# Tuning a minibinder against a NIPSNAP family protein

A tryptophan, the bulkiest amino acid, sat beside a glycine, the smallest, on a helix in this binding site. The target was a NIPSNAP family protein from a Chloroflexota bacterium, and its partner was a two-helix minibinder of 69 residues.

Target sequence: MIYEMRVYICAPGRIAALHNRFRTTTTRKFREHGVKVIGYWTDKYGESNRLTYIVQWKDEAERTAKWGAFGSDPEWLAARAASEAPENGGPIVANVINTLMTPTDYSELQ

Starting binder: NRGMSEEGRRRERVREFARELRELVRRLEELWEQLREARGSGDEEAARAVAEAIEPVEAEFEFLMSLIW

The predicted pose of the binder on its target:
């Protein structure tokens, strides 16, 4: 397996909007497209505007195909655009840090 | 045309993003197939050339992935 850690860094004051979009749309679309998330975390100590999640992939071909399908889903894209509309507070995410990882031989997840 | 609303412009940008992403996926899948074929035939020079051609396409895909949120 390979693992992808995505760290979303929100614009000031926008973390609640990000969580709302994940609750209402993003997690459902992940399930629909077979994007397997290990977990979602916020900082207990650290940065208040971050969301961290880890995706499990069989290989890079699965990752590319499923991210492609999710990223071009018209319902998802409409929800993202609406959440960022000026009447809904504008931009939510300032930056996304992606790290593609392989497990060490001592990890319980392989 | 000139009367397109701000919402209409946003939807157009969304469609452009989706099309670009699908095109990159298709291109990567083509290059991976070519790489598999070159390796299967034992053509080391072709395999290296295809692997090098993959790098900029992967970089562009990863850039678009930084915009999916």
């Amino acid at each position: 397996m390979i693992y992808e850690m995505r760290v979303y860094i929100c614009a000031p004051g926008r973390i609640a909007a990000l969580h709302n979009r994940f609750r209402t749309t993003t997690t459902r679309k992940f399930r629909e497209h077979g994007v397997k998330v290990i977990g979602y975390w916020t900082d207990k100590y650290g940065e208040s505007n971050r969301l961290t999640y880890i995706v499990q992939w069989k290989d890079e071909a699965e990752r590319t195909a499923k991210w492609g399908a999710f990223g071009s889903d018209p319902e998802w894209l409409a929800a993202r655009a609406a959440s960022e509309a000026p009447e809904n507070g504008g931009p939510i995410v300032a930056n996304v840090i992606n790290t593609l990882m392989t497990p060490t031989d001592y990890s319980e997840l392989q | 045309n000139r009367g397109m609303s701000e919402e209409g412009r946003r939807r157009e940008r969304v469609r452009e993003f989706a099309r670009e992403l699908r095109e990159l996926v298709r291109r990567l899948e083509e290059l991976w197939e070519q790489l598999r074929e070159a390796r299967g035939s034992g053509d080391e020079e072709a395999a290296r050339a295809v692997a090098e051609a993959i790098e900029p396409v992967e970089a562009e895909f990863e850039f678009l992935m930084s915009l999916i949120w």

Every structure and change in binding described here was computed, not measured. Each round made one or two swaps in the template, meaning the best design so far, and was judged against it.

## Round 1: F to R at position 17, W to Y at position 69

The binder's F17, on its first helix, rested against target L77. Its terminal W69 touched target Y8, R80, V93 and V96 and made a backbone hydrogen bond to R21. The swaps seemed to hurt predicted binding. No reliable pose emerged; lost hydrophobic surface was a plausible cause, but neither swap could be singled out.

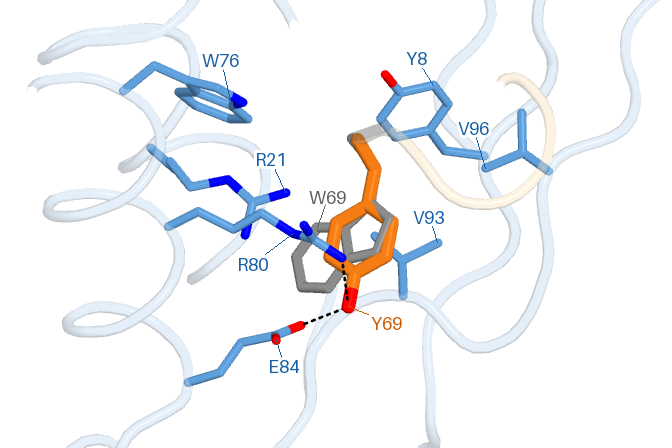
W to Y at position 69, with the old side chain gray, the new one orange, and target residues including Y8, R80 and V96 blue. Each close-up shows one of several predicted models, with close polar atoms joined by dashes; the description keeps to bonds found in a majority of the models.

## Round 2: L to S at position 21, S to Y at position 66

The binder's L21 lay over target G68 and G71, while S66, on its second helix, grazed target V96. Relative to the template, predicted binding deteriorated sharply. The variant could not be placed with confidence. Serine may have left the glycines uncovered, and tyrosine may have crowded its neighbours.

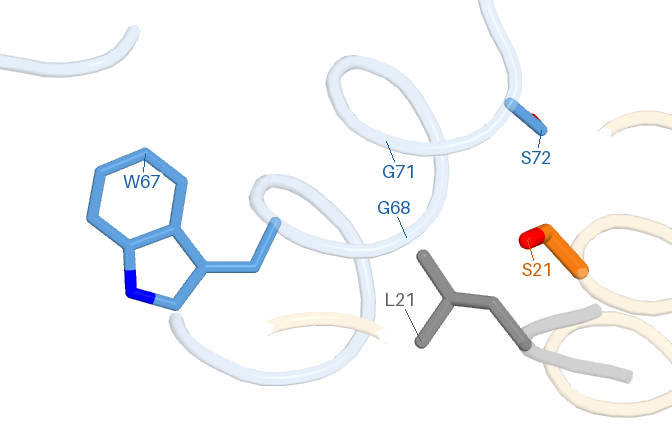
L to S at position 21, beside target W67, G68, G71 and S72.

## Round 3: F to P at position 61

On the binder's second helix, F61 leaned on target T64. The computed verdict was a badly impaired binder, with no dependable pose. Proline lacks the backbone amide hydrogen that helices rely on, so it probably disturbed the helix as well as removing an aromatic contact.

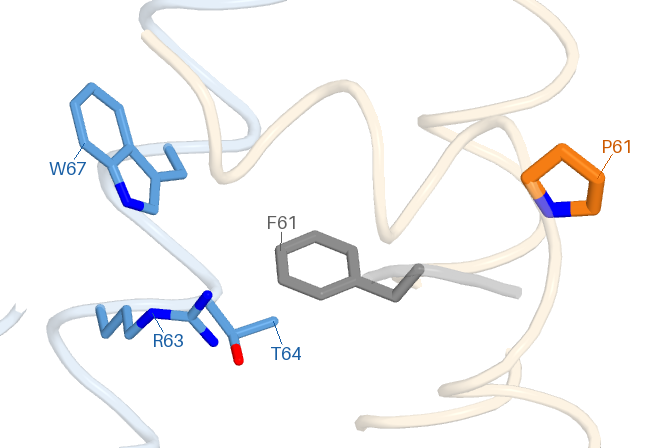
F to P at position 61, laid onto the earlier design's pose, near target R63, T64 and W67.

## Round 4: R to Q at position 10

Early in the binder's first helix, R10 brushed target A85, P86 and E87. The predicted call was no real difference. Glutamine made no lasting target contact, suggesting that this peripheral charge had contributed little. The template kept its arginine.

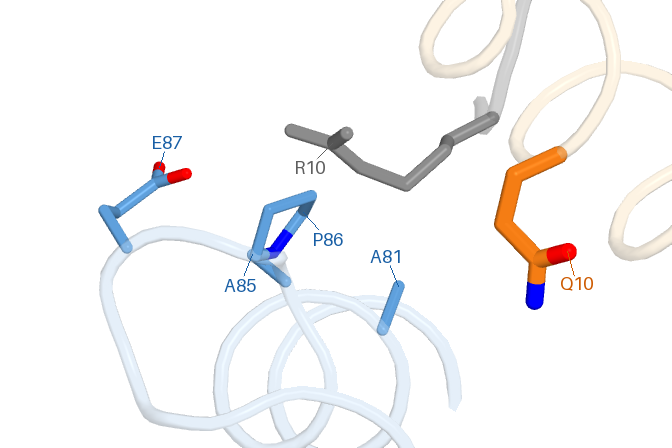
R to Q at position 10, with target A81, A85, P86 and E87.

## Round 5: L to W at position 67

At the end of the binder's second helix, L67 made a backbone hydrogen bond to target R80. The variant was expected to bind about as strongly as the template. That bond survived, as backbone interactions often do when a side chain changes, although binder W69 stopped resting on R80. The larger ring found no new packing and was not adopted.

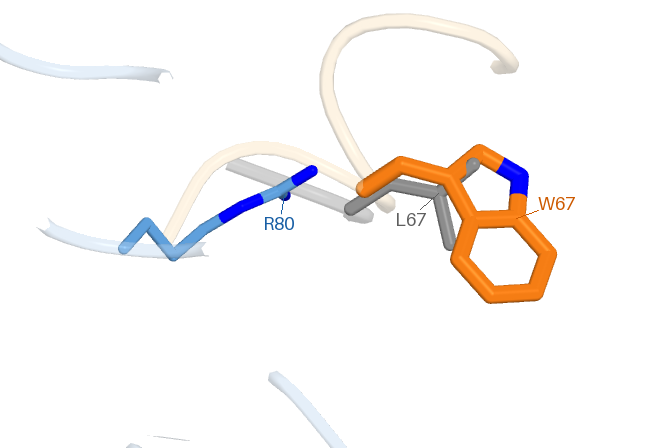
L to W at position 67, beside target R80.

## Round 6: L to S at position 21

The binder's L21, which covered target G68 and G71, was now swapped alone. The change appeared to weaken modelled binding, and the pose was uncertain. Glycines leave a shallow hollow on a helix, which a small polar serine probably filled poorly. The loss was milder than in round 2, suggesting that tyrosine at position 66 had added harm there.

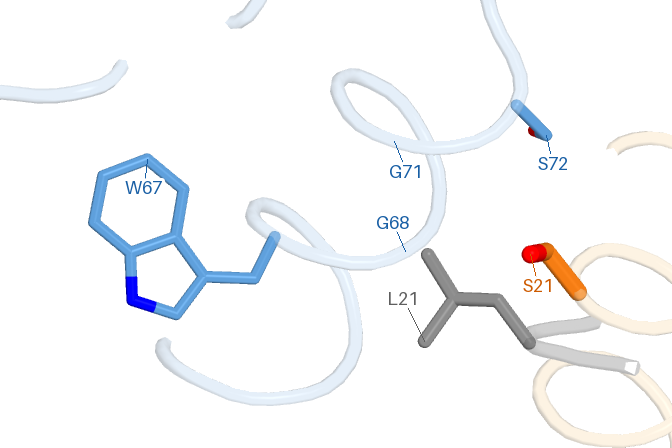
L to S at position 21, facing target W67, G68, G71 and S72.

## Round 7: M to Y at position 65, W to V at position 69

The binder's M65 touched target W67 and made a backbone hydrogen bond to R6, while its W69 lay among target Y8, R80, V93 and V96. Compared with the template, computed binding declined. No trustworthy pose showed why, though a rigid tyrosine might have fitted poorly and valine could hardly span a tryptophan's space.

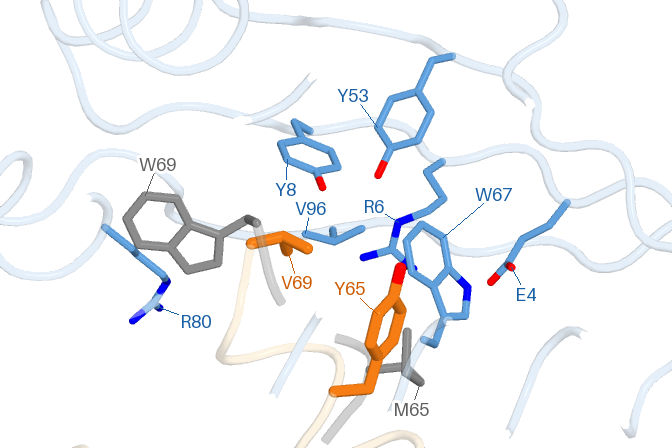
M to Y at position 65 and W to V at position 69, with target R6, Y8, W67 and V96.

## Round 8: V to H at position 25

On the binder's first helix, V25 sat against target T64. The predicted verdict was a much poorer binder. Its placement was unresolved, but the larger, more polar histidine may not have fitted where the helices met.

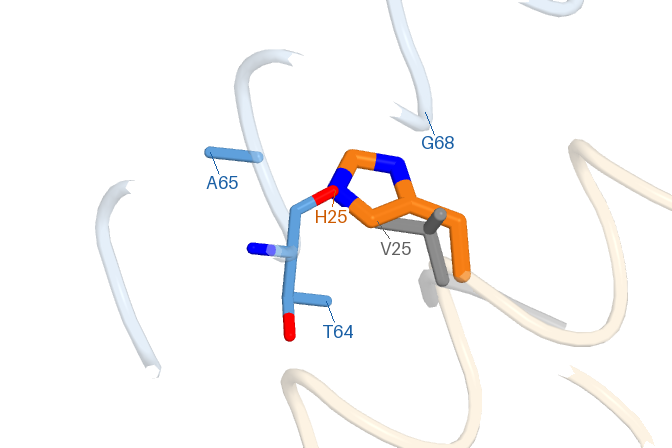
V to H at position 25, near target T64, A65 and G68.

## Round 9: F to L at position 17, E to G at position 62

The binder's F17 touched target L77, and its E62 formed a salt bridge with target R63 while lying near the like-charged E4. The computed call was far worse, with no convincing pose. Glycine cannot form that bridge and tends to loosen helices, although losing the ring at position 17 may also have mattered.

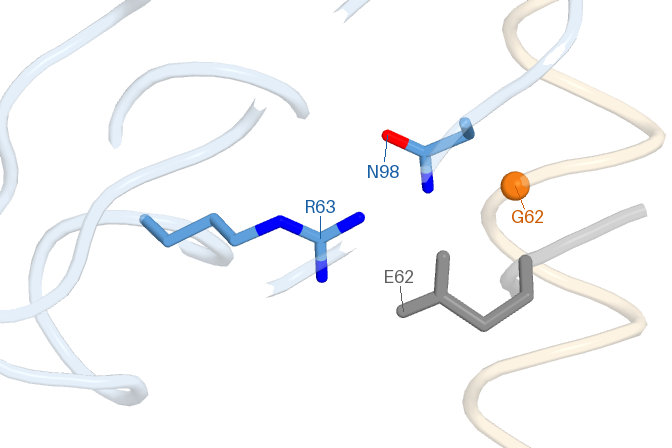
E to G at position 62, with target R63 and N98.

## Round 10: W to Y at position 32

Farther along the binder's first helix, W32 rested on target E60, A61 and T64. This variant was predicted to bind far more strongly than the template, and replaced it.

Y32 left target E60, still touched A61 and T64, and added a hydrogen bond to T64. Elsewhere, binder F61 gained contact with target W67 and G68, and binder M65 with target G71. The binder's M65 and I68 lost their backbone bonds to target R6, and I68 left target F70. A smaller ring whose hydroxyl suited threonine apparently let the binder settle more closely along the target helix.

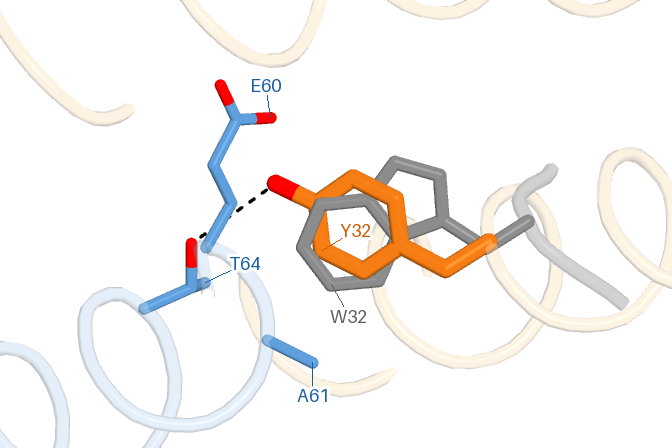
W to Y at position 32, beside target E60, A61 and T64.

## Round 11: W to M at position 69

In the new template, binder W69 touched target R6, Y8, W67, F70 and V96, with backbone hydrogen bonds to R21 and R80. The swap seemed to harm predicted binding. Methionine retained only the contacts with W67 and F70, suggesting that a thin hydrophobic chain could not bridge the target's helix and strands as the broad ring had.

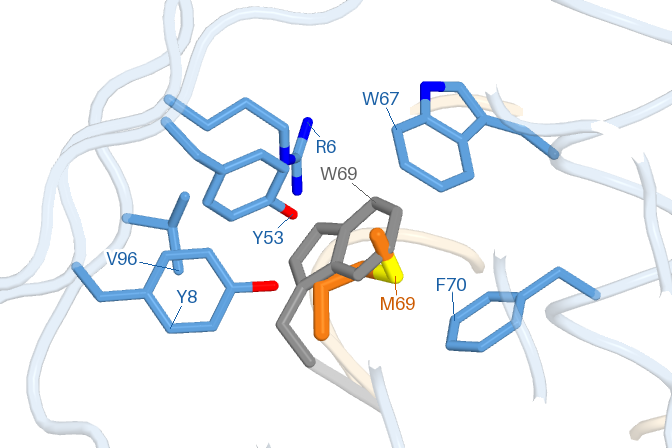
W to M at position 69, among target R6, Y8, W67, F70 and V96.

## Round 12: I to A at position 68

In the binder's tail, I68 touched target G71 and L77 and made a backbone hydrogen bond to W76. Relative to the template, modelled binding fell steeply. Alanine kept G71 and the bond but no longer reached L77, a likely cause of the drop. Binder R22 gained contact with target S72, while binder E62 came near target E60, possibly adding repulsion.

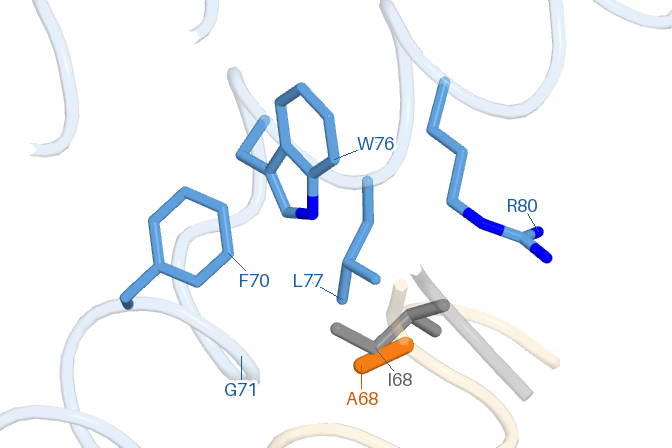
I to A at position 68, with target G71, W76 and L77.

## Round 13: F to M at position 17, E to P at position 58

The binder's F17 lay against target L77, and its E58 sat near the like-charged target E60. The computed verdict was a severely weakened binder, without a reliable pose. Proline within the second helix probably outweighed any relief of repulsion, but its effect could not be separated from methionine's.

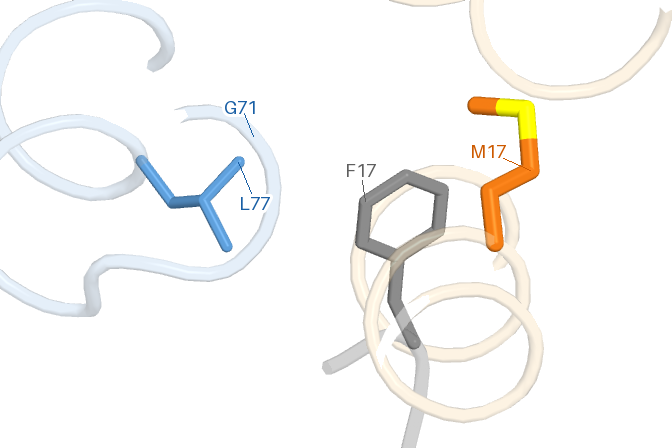
F to M at position 17, near target G71 and L77.

## Round 14: E to P at position 6, L to I at position 21

The binder's E6 had no persistent target contact, while its L21 covered target G68, G71 and S72. The predicted call was better, and both swaps joined Y32 in the template.

P6 likewise made no stable contact and I21 touched the same residues, so the contacts did not explain the gain. Proline is often tolerated at the start of a helix, and isoleucine may have fitted the glycines more snugly, but neither was tested alone.

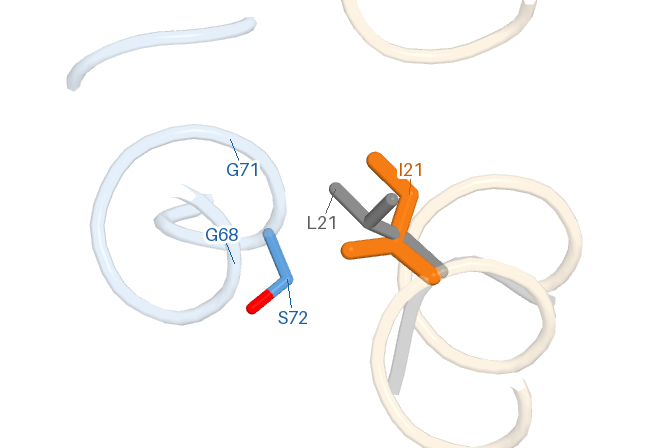
L to I at position 21, facing target G68, G71 and S72.

## Round 15: E to R at position 29, F to Q at position 61

The binder's E29 skimmed target A65, and its F61 lay across target T64, W67 and G68. The variant was expected to bind much more weakly than the template. Its pose was unclear. Polar glutamine probably substituted badly for the packed ring, though the charge reversal could have contributed.

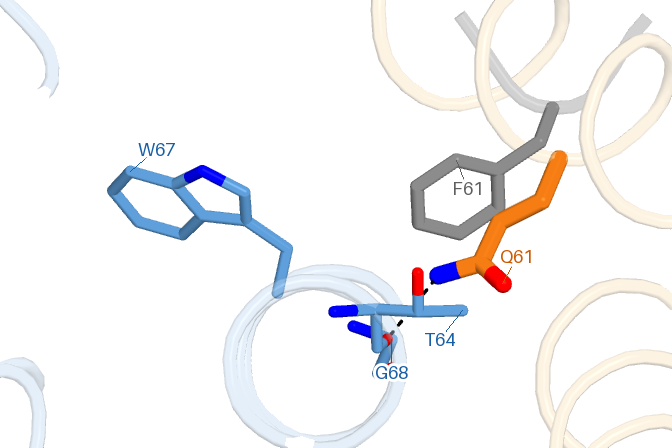
F to Q at position 61, with target T64, W67 and G68.

## Round 16: V to Y at position 14

On the binder's first helix, V14 touched target L77. The swap seemed to hurt computed binding greatly. Tyrosine kept L77 and reached target A78 and A81, while binder I68 regained target F70. These added contacts did not explain the loss; perhaps the bulky ring strained the fit.

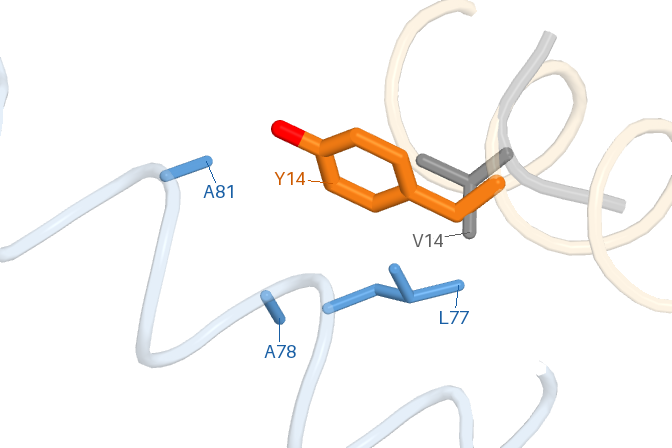
V to Y at position 14, beside target L77, A78 and A81.

## Round 17: V to Y at position 14, W to M at position 69

The binder's V14 met target L77, and its W69 spanned the target's helix and strands. Against the template, predicted binding deteriorated sharply. Y14 again touched target L77, A78 and A81. M69 held target R6, W67 and F70 but lost Y8, V96 and the backbone bonds. Each swap had been unfavourable alone, and neither appeared to rescue the other.

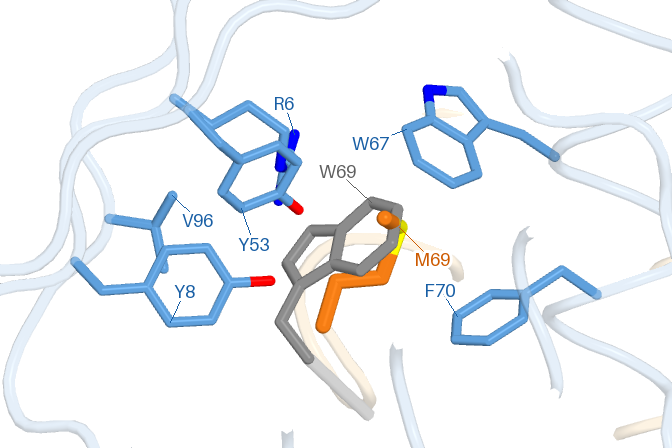
W to M at position 69, with target R6, Y8, W67, F70 and V96.

## The resulting design

The best design came from round 14 and was predicted to bind far better than the start. It carried E to P at position 6, L to I at position 21 and W to Y at position 32.

Final binder: NRGMSPEGRRRERVREFAREIRELVRRLEELYEQLREARGSGDEEAARAVAEAIEPVEAEFEFLMSLIW

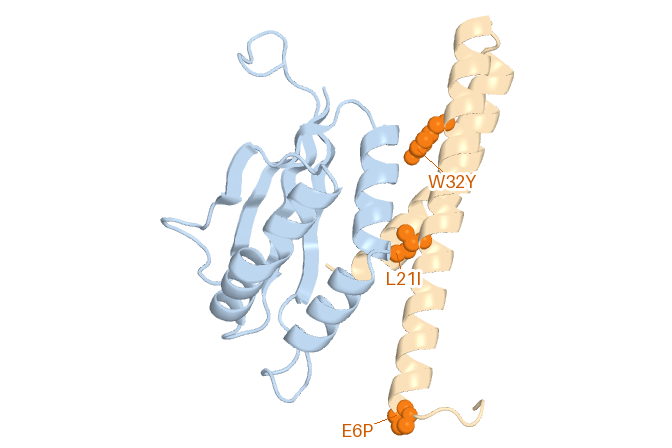
The whole final complex, with the target pale blue, the binder pale orange and the side chains that differ from the start as orange spheres.

## What this target wanted from a binder

The predictions favoured a close fit along the target helix running from A61 to S72. On the binder, that meant tyrosine at position 32 to hydrogen bond with target T64, compact valine at 25, and isoleucine at 21 over the glycines, adopted together with proline at 6. Binder L28, F61 and M65 completed this hydrophobic face, and binder E62 paired with target R63.

Around target L77, the favoured designs kept binder V14, F17 and I68, although F17 was never swapped alone. At position 69 they kept tryptophan, whose broad ring reached the target's strands.

The predictions argued against bulky rings at positions 14 and 25, small side chains at 21 and 68, and replacing W69. Variants with proline or glycine inside the second helix also fared badly. Touching more of the target was not enough to improve modelled binding.